Side chain by side chain: a minibinder for a Ferrovibrio redox domain

A proline sits beside a cysteine in a loop of the hybrid cluster protein-associated redox disulfide domain protein from Ferrovibrio sp. That loop and its neighbouring helices are the target of a 92-residue, three-helix minibinder. All structures and binding effects described here are computed, and none has been measured.

The target sequence is: MTIGLDDIVDDVLRRQPATFRTFLDYKMRCIGCPIARFHTIGEACRAHHVEPTAFLAALRAVEADQASD

The starting binder is: SDNMRMMLDEARELGLTAEQFRELAVEAERIARMLFEQLLADERKKAGESAAMAKDEAELRALYEEIQAESRKDNREVIAELAKDDAKRPHS

Computed backbone of the complex, before any changes:
């Protein structure tokens, strides 16, 4: 299953903890956000002025690397 | 900040009280710290112990702590706004 802009931030982090590094590198404050269970990757990108295509590519690269394990 | 505004808007939409939001913030910080420590452990397994790795880890830890400090500030502002909303509502 491919990570998309409509996926919930908390679900992505729970499903693939390795993606935490990507959120950290982009200074995404949703890594401590009380409502991370309720907002999407797209909303997080908008709130932090992060370009969503590059962010998604980074997340997908991490997920693909982990899937071969 | 735009993050604070997003969180406040979402909390209002969900009908969260200041107390409920605060409880969620405690849990969220616990989860974030657990994920961060897992990240560091995984990085050590991949890279091994070296001076370059020790510097990279220190930079990641500083970044993590900066982000958490900003998150706590945002959370305090949301809690303050929600507390004002709670006090003004005629529902007691």
């Amino acid at each position: 299953m491919t990570i998309g802009l409509d996926d919930i931030v908390d679900d992505v982090l729970r499903r693939q903890p390795a993606t935490f590094r990507t959120f950290l590198d982009y200074k995404m404050r949703c890594i401590g956000c009380p409502i991370a269970r309720f907002h999407t990757i797209g909303e997080a990108c908008r709130a932090h002025h992060v370009e969503p295509t590059a962010f998604l590519a980074a997340l997908r690269a991490v997920e693909a690397d982990q899937a071969s394990d | 900040s735009d993050n604070m505004r997003m969180m406040l808007d979402e909390a209002r939409e969900l009908g969260l009280t200041a107390e409920q939001f605060r409880e969620l913030a405690v849990e969220a910080e616990r989860i974030a710290r657990m994920l961060f420590e897992q990240l560091l452990a995984d990085e050590r397994k991949k890279a091994g112990e070296s001076a370059a790795m020790a510097k990279d880890e220190a930079e990641l830890r500083a970044l993590y702590e900066e982000i958490q400090a900003e998150s706590r500030k945002d959370n305090r502002e949301v809690i303050a706004e929600l507390a004002k909303d709670d006090a003004k509502r005629p529902h007691s």

Each mutant is built on the best design so far and compared with it, and every change is made in the binder.

What does Leu35Arg do in the second helix? It is predicted to be beneficial. The leucine rests against the target's Pro17 and Phe20. Arginine keeps the Phe20 contact, reaches target Leu13 and forms a salt bridge with target Asp10. A long hydrocarbon stem with a charged tip plausibly suits this mixed patch, despite the target's Arg14 nearby. The change is kept.

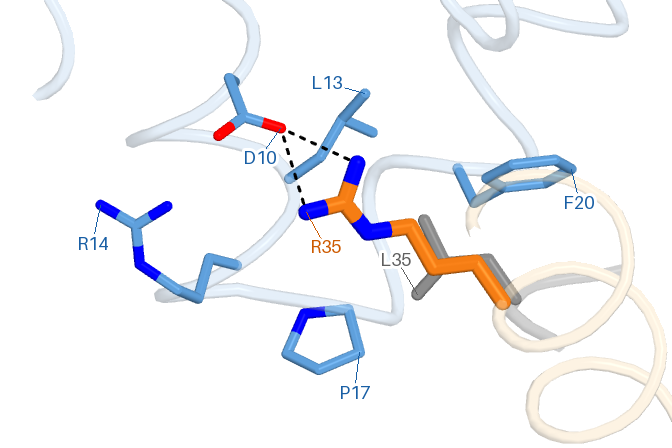
Leu35Arg, with the old side chain in gray, the new one in orange, and target Asp10, Leu13, Arg14, Pro17 and Phe20 in blue. The close-ups each come from a single predicted structure, whose polar contacts are dashed; only those that persist from model to model count as bonds in the text.

What about Lys46Tyr, farther along that helix? It is predicted to be neutral and is left behind. Lysine only grazes target Asp65 and Gln66, and tyrosine only grazes target Asp69, so little seems to be at stake.

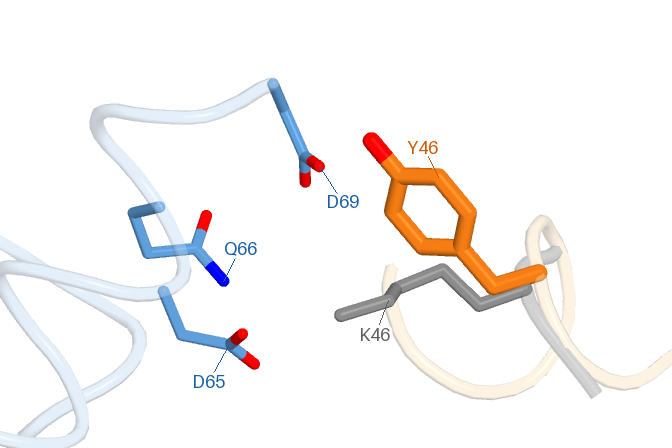
Lys46Tyr near target Asp65, Gln66 and Asp69.

How does Glu10Lys/Ser71Leu/Asp74Glu fare? This mutant is predicted to bind better, and all three changes carry forward. In the first helix, Lys10 keeps a contact with target Ile35, adds Phe38 and replaces a negative charge near the target's Glu43. In the third, Leu71 lies against target Arg29 and Gly32, where serine hardly reached, while Glu74 preserves a salt bridge to Arg29. Better charge matching and fuller packing may both help, but their shares cannot be separated.

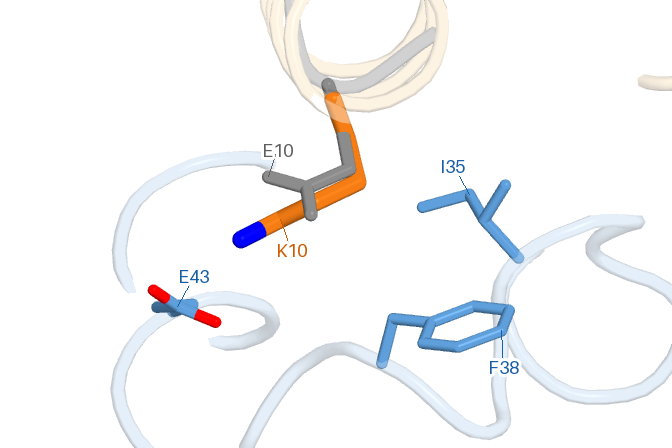
Glu10Lys with target Ile35, Phe38 and Glu43.

Does Leu39Phe/Gln68Met shift the balance? Predicted binding stays about the same, so the pair is not adopted. Phe39 adds target Ala18 to its neighbours Phe20 and Arg21, and Met68 meets target Ile31. Meanwhile, binder Glu43 and Leu63 lose their packing against target Arg21 and Lys27, respectively, which may offset the gains.

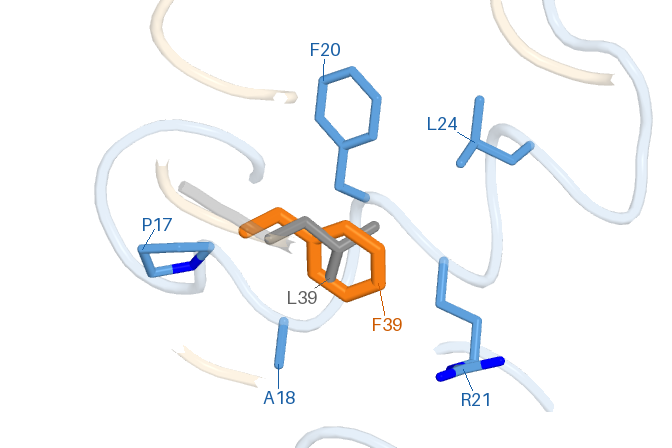
Leu39Phe among target Pro17, Ala18, Phe20, Arg21 and Leu24.

What happens with Ala25Phe/Arg35Ala/Tyr64Met? The modelled interface deteriorates, and the mutant is dropped. Ala35 still touches target Phe20 but gives up Leu13 and the Asp10 salt bridge. Met64 retains target Phe20 and Leu24 but loses Ile31, while Phe25 meets target Pro34 just as alanine does. Removing the arginine is a likely cause, given its earlier benefit, though the other changes may contribute.

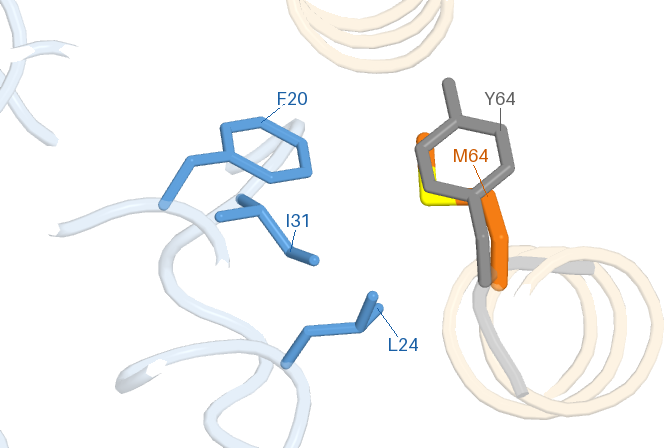
Tyr64Met beside target Phe20, Leu24 and Ile31.

How does Ala28Leu/Glu29Leu play out opposite the proline loop? It is predicted to be neutral and is set aside. Leu28 settles against target Cys33 and Pro34, while Leu29 only brushes target Gly32. Binder Glu27 also gains a salt bridge to target Arg37. The contacts do not explain why these additions bring no benefit.

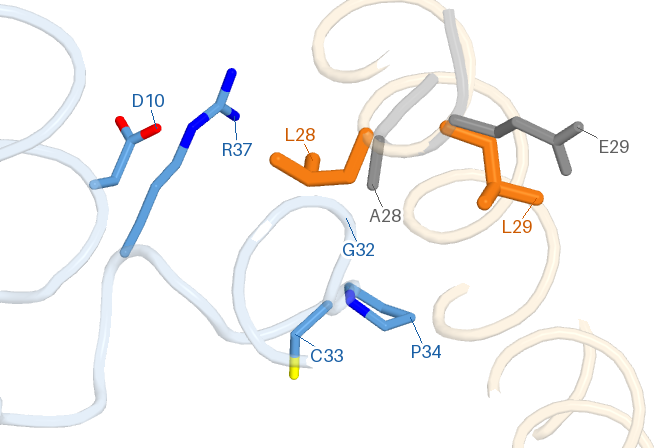
Ala28Leu/Glu29Leu with target Asp10, Gly32, Cys33, Pro34 and Arg37.

What is the effect of Asp2Phe/Ile67Asp? This mutant is a poorer predicted binder and is discarded. Phe2 trades a hydrogen bond to target His49 for packing against it. Ile67 sits among target Leu24, Lys27, Arg29 and Ile31, and aspartate keeps only Leu24 and Arg29. Despite their positive tips, lysine and arginine have greasy stems, so a short carboxylate may be ill suited here. Either change could be responsible.

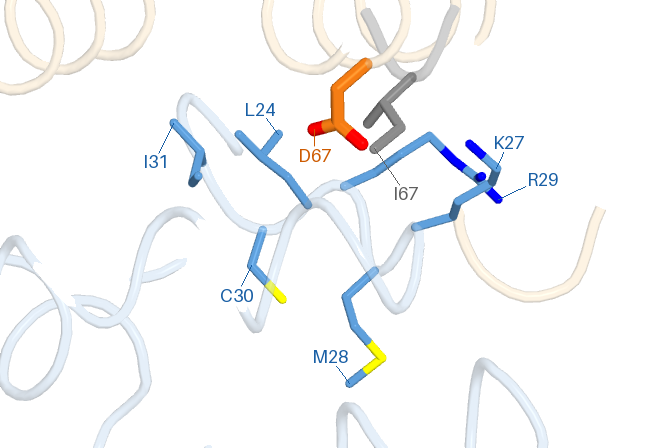
Ile67Asp with target Leu24 and the stretch from Lys27 to Ile31.

Does Ala69Lys matter? The modelled interface is essentially unchanged, and alanine stays. Neither side chain makes a lasting contact with the target from this third-helix position.

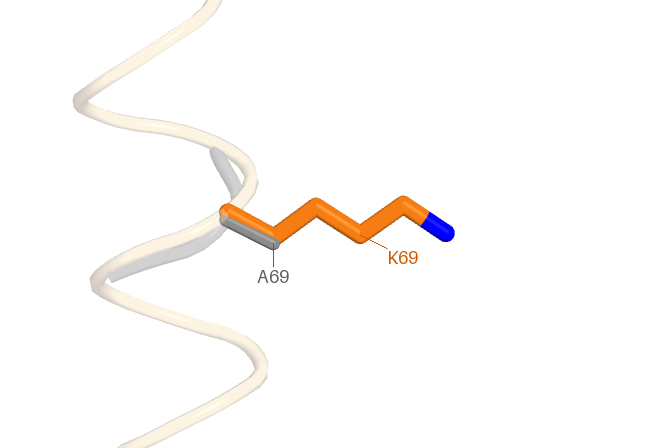
Ala69Lys, with no target residue close enough to be drawn.

What follows from Ala28Gly? It is predicted to be neutral and is not kept. Alanine skims target Gly32, Cys33 and Pro34, and glycine skims Ile31 and Gly32, suggesting that the methyl group contributes little.

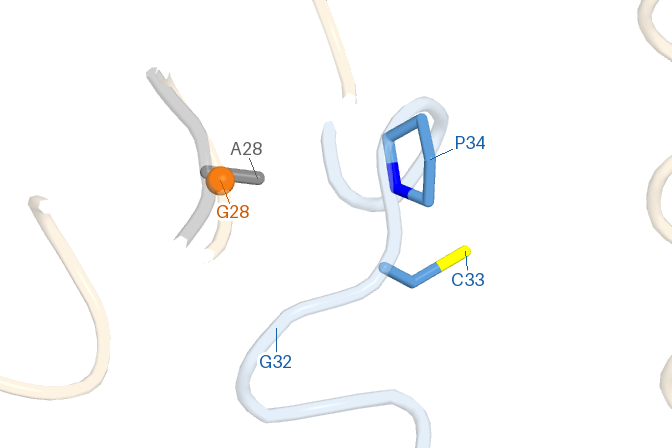
Ala28Gly opposite target Gly32, Cys33 and Pro34.

Where does Leu14Arg/Ala28Ser/Glu43Tyr land? It is predicted to bind about as well as the best design so far, which stands. Binder Arg14 preserves the contact with target Phe38, and Ser28 hydrogen-bonds to the backbone of target Cys33. Tyr43 offers target Arg21 a hydrogen bond in place of a salt bridge, and binder Asp56 loses its own bridge to that arginine. These exchanges may roughly cancel.

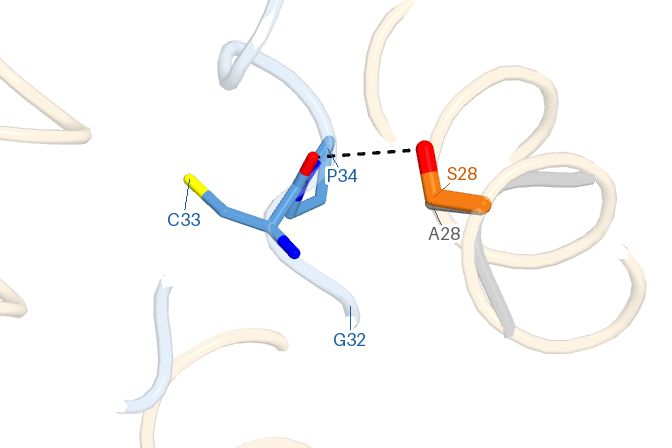
Ala28Ser beside target Gly32, Cys33 and Pro34.

What does Ile67Val do? Predicted binding holds steady, and isoleucine remains. Although one carbon smaller, valine still reaches target Leu24, Lys27, Arg29 and Ile31, so either branched hydrophobic side chain appears to fit.

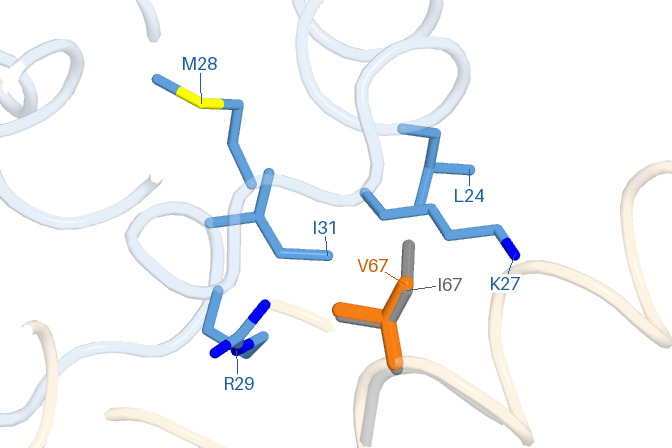
Ile67Val among target Leu24, Lys27, Met28, Arg29 and Ile31.

How about Ser1Tyr/Met6Gln/Leu39Tyr? The combination is predicted to be neutral and goes no further. Tyr1 lies against target Arg46 and Ala47, and its backbone hydrogen-bonds to His49, but binder Asp2 loses its hold on Ala47 and His49. Gln6 gives up target His39, and Tyr39 exchanges target Phe20 for Ala18. Contacts are mostly redistributed.

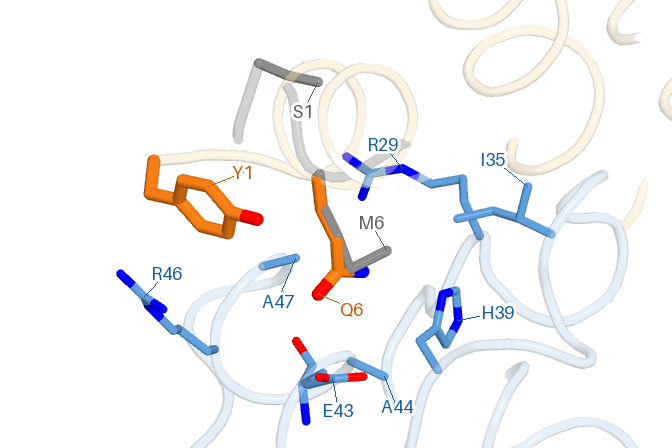
Ser1Tyr/Met6Gln with target residues including His39, Glu43, Arg46 and Ala47.

What comes of Met6Phe? It is an equivalent predicted binder, so methionine stays. The ring keeps target His39, Glu43 and Ala47 and adds Ile35, but binder Lys10 no longer rests on target Phe38, perhaps cancelling the gain.

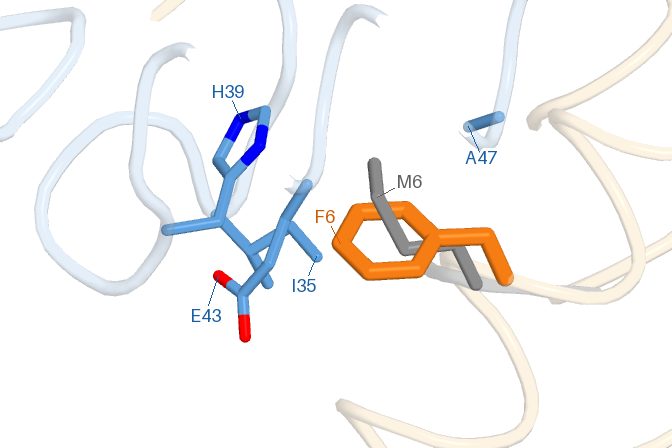
Met6Phe with target Ile35, His39, Glu43 and Ala47.

How does Asp56Leu/Gln68Met compare? It is predicted to bind more tightly, and both changes are kept. Gln68 hardly reaches target Gly32, whereas methionine makes a hydrophobic contact with target Ile31. Leu56 only brushes target Arg21, which loses its salt bridges to binder positions 56 and 43. Met68 is the visible gain, yet it was neutral when paired with Leu39Phe, so the credit belongs to the present pair. The contacts do not show how Leu56 might help.

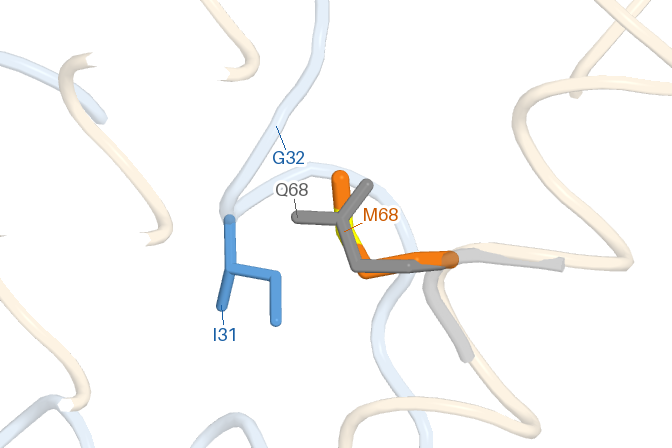
Gln68Met next to target Ile31 and Gly32.

What results from Lys10Leu/Ala25Lys/Leu63Ile? It is predicted to be neutral and is not adopted. In the best design so far, Lys10 forms a salt bridge with target Glu43 and a hydrogen bond to the backbone of target Phe38. Leucine forfeits both but touches target Ile35, Phe38 and His39, so packing may substitute for polar bonds. Lys25 stays on target Pro34, Ile63 loses target Lys27, and binder Met68 slips off target Ile31.

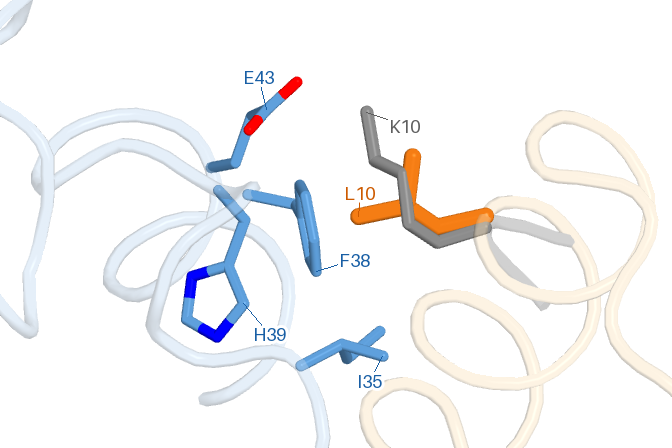
Lys10Leu with target Ile35, Phe38, His39 and Glu43.

What does Ile67Tyr do? It is predicted to be strongly deleterious and is rejected. Tyrosine keeps all of isoleucine's partners, adds target Met28 and hydrogen-bonds to the target backbone from Met28 to Ile31. However, binder Tyr64 loses target Leu24 and Ile31, and binder Leu63 loses target Lys27. The bulky ring probably wins its own contacts by displacing its neighbours, so a side chain is best judged together with its surroundings.

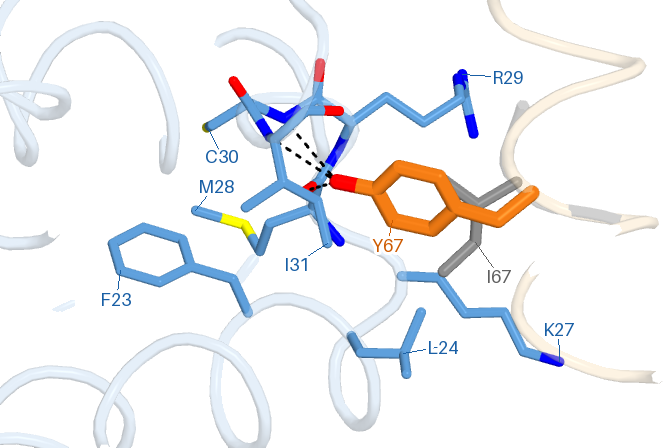
Ile67Tyr with target Phe23, Leu24 and the stretch from Lys27 to Ile31.

Does Ala28Ser/Asn75Thr make a difference? The modelled interface is about as good as before, and neither change is kept. Ser28 hydrogen-bonds to the backbone of target Gly32, while Thr75 largely gives up asparagine's contact with target Pro34, possibly an even trade.

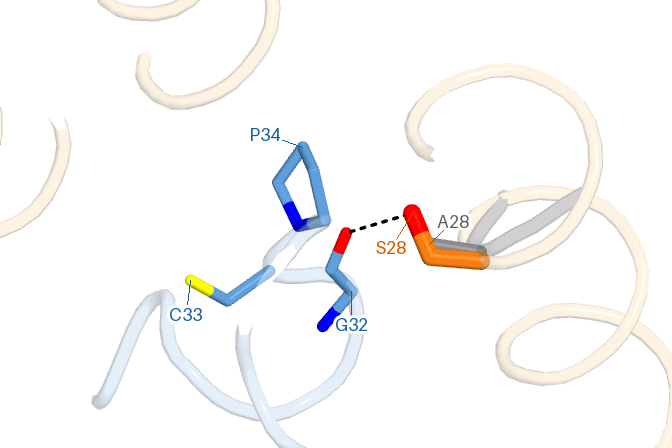
Ala28Ser facing target Gly32, Cys33 and Pro34.

The best design overall carries Glu10Lys/Leu35Arg/Asp56Leu/Gln68Met/Ser71Leu/Asp74Glu. It is predicted to bind far better than the start, and its interface is modelled with confidence.

Its sequence is: SDNMRMMLDKARELGLTAEQFRELAVEAERIARMRFEQLLADERKKAGESAAMAKLEAELRALYEEIMAELRKENREVIAELAKDDAKRPHS

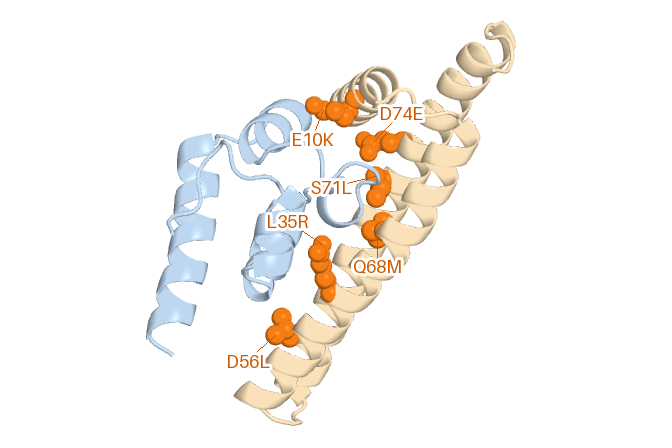
The whole final complex, with the target in pale blue, the binder in pale orange and the side chains that differ from the start as orange spheres.

So what does this target want from a binder? The predictions favor a hydrophobic face, built from binder Phe36, Leu63, Tyr64, Ile67 and Met68, over target Phe20, Leu24 and Ile31, with binder Leu71 extending it to target Arg29 and Gly32. Position 67 does best with a compact, branched side chain, either isoleucine or valine. Binder Phe21, Leu24, Ala25 and Asn75 surround the target's Pro34, while Met6, Met7 and Leu14 supply packing from the first helix.

Around that face, the predictions favor matched charges. Arg35, paired with target Asp10, is the only change predicted to help when made alone. Binder Glu66 and Glu74 pair with target Lys27 and Arg29, and position 10 accepts lysine or leucine near target Glu43. Binder positions 28, 46 and 69 appear tolerant of the changes tried. The clearest thing to avoid is a bulky ring such as tyrosine at position 67. With less certainty, because they come from combined changes, the predictions also argue against an acid at position 67 or 10 and against trimming Arg35 to alanine.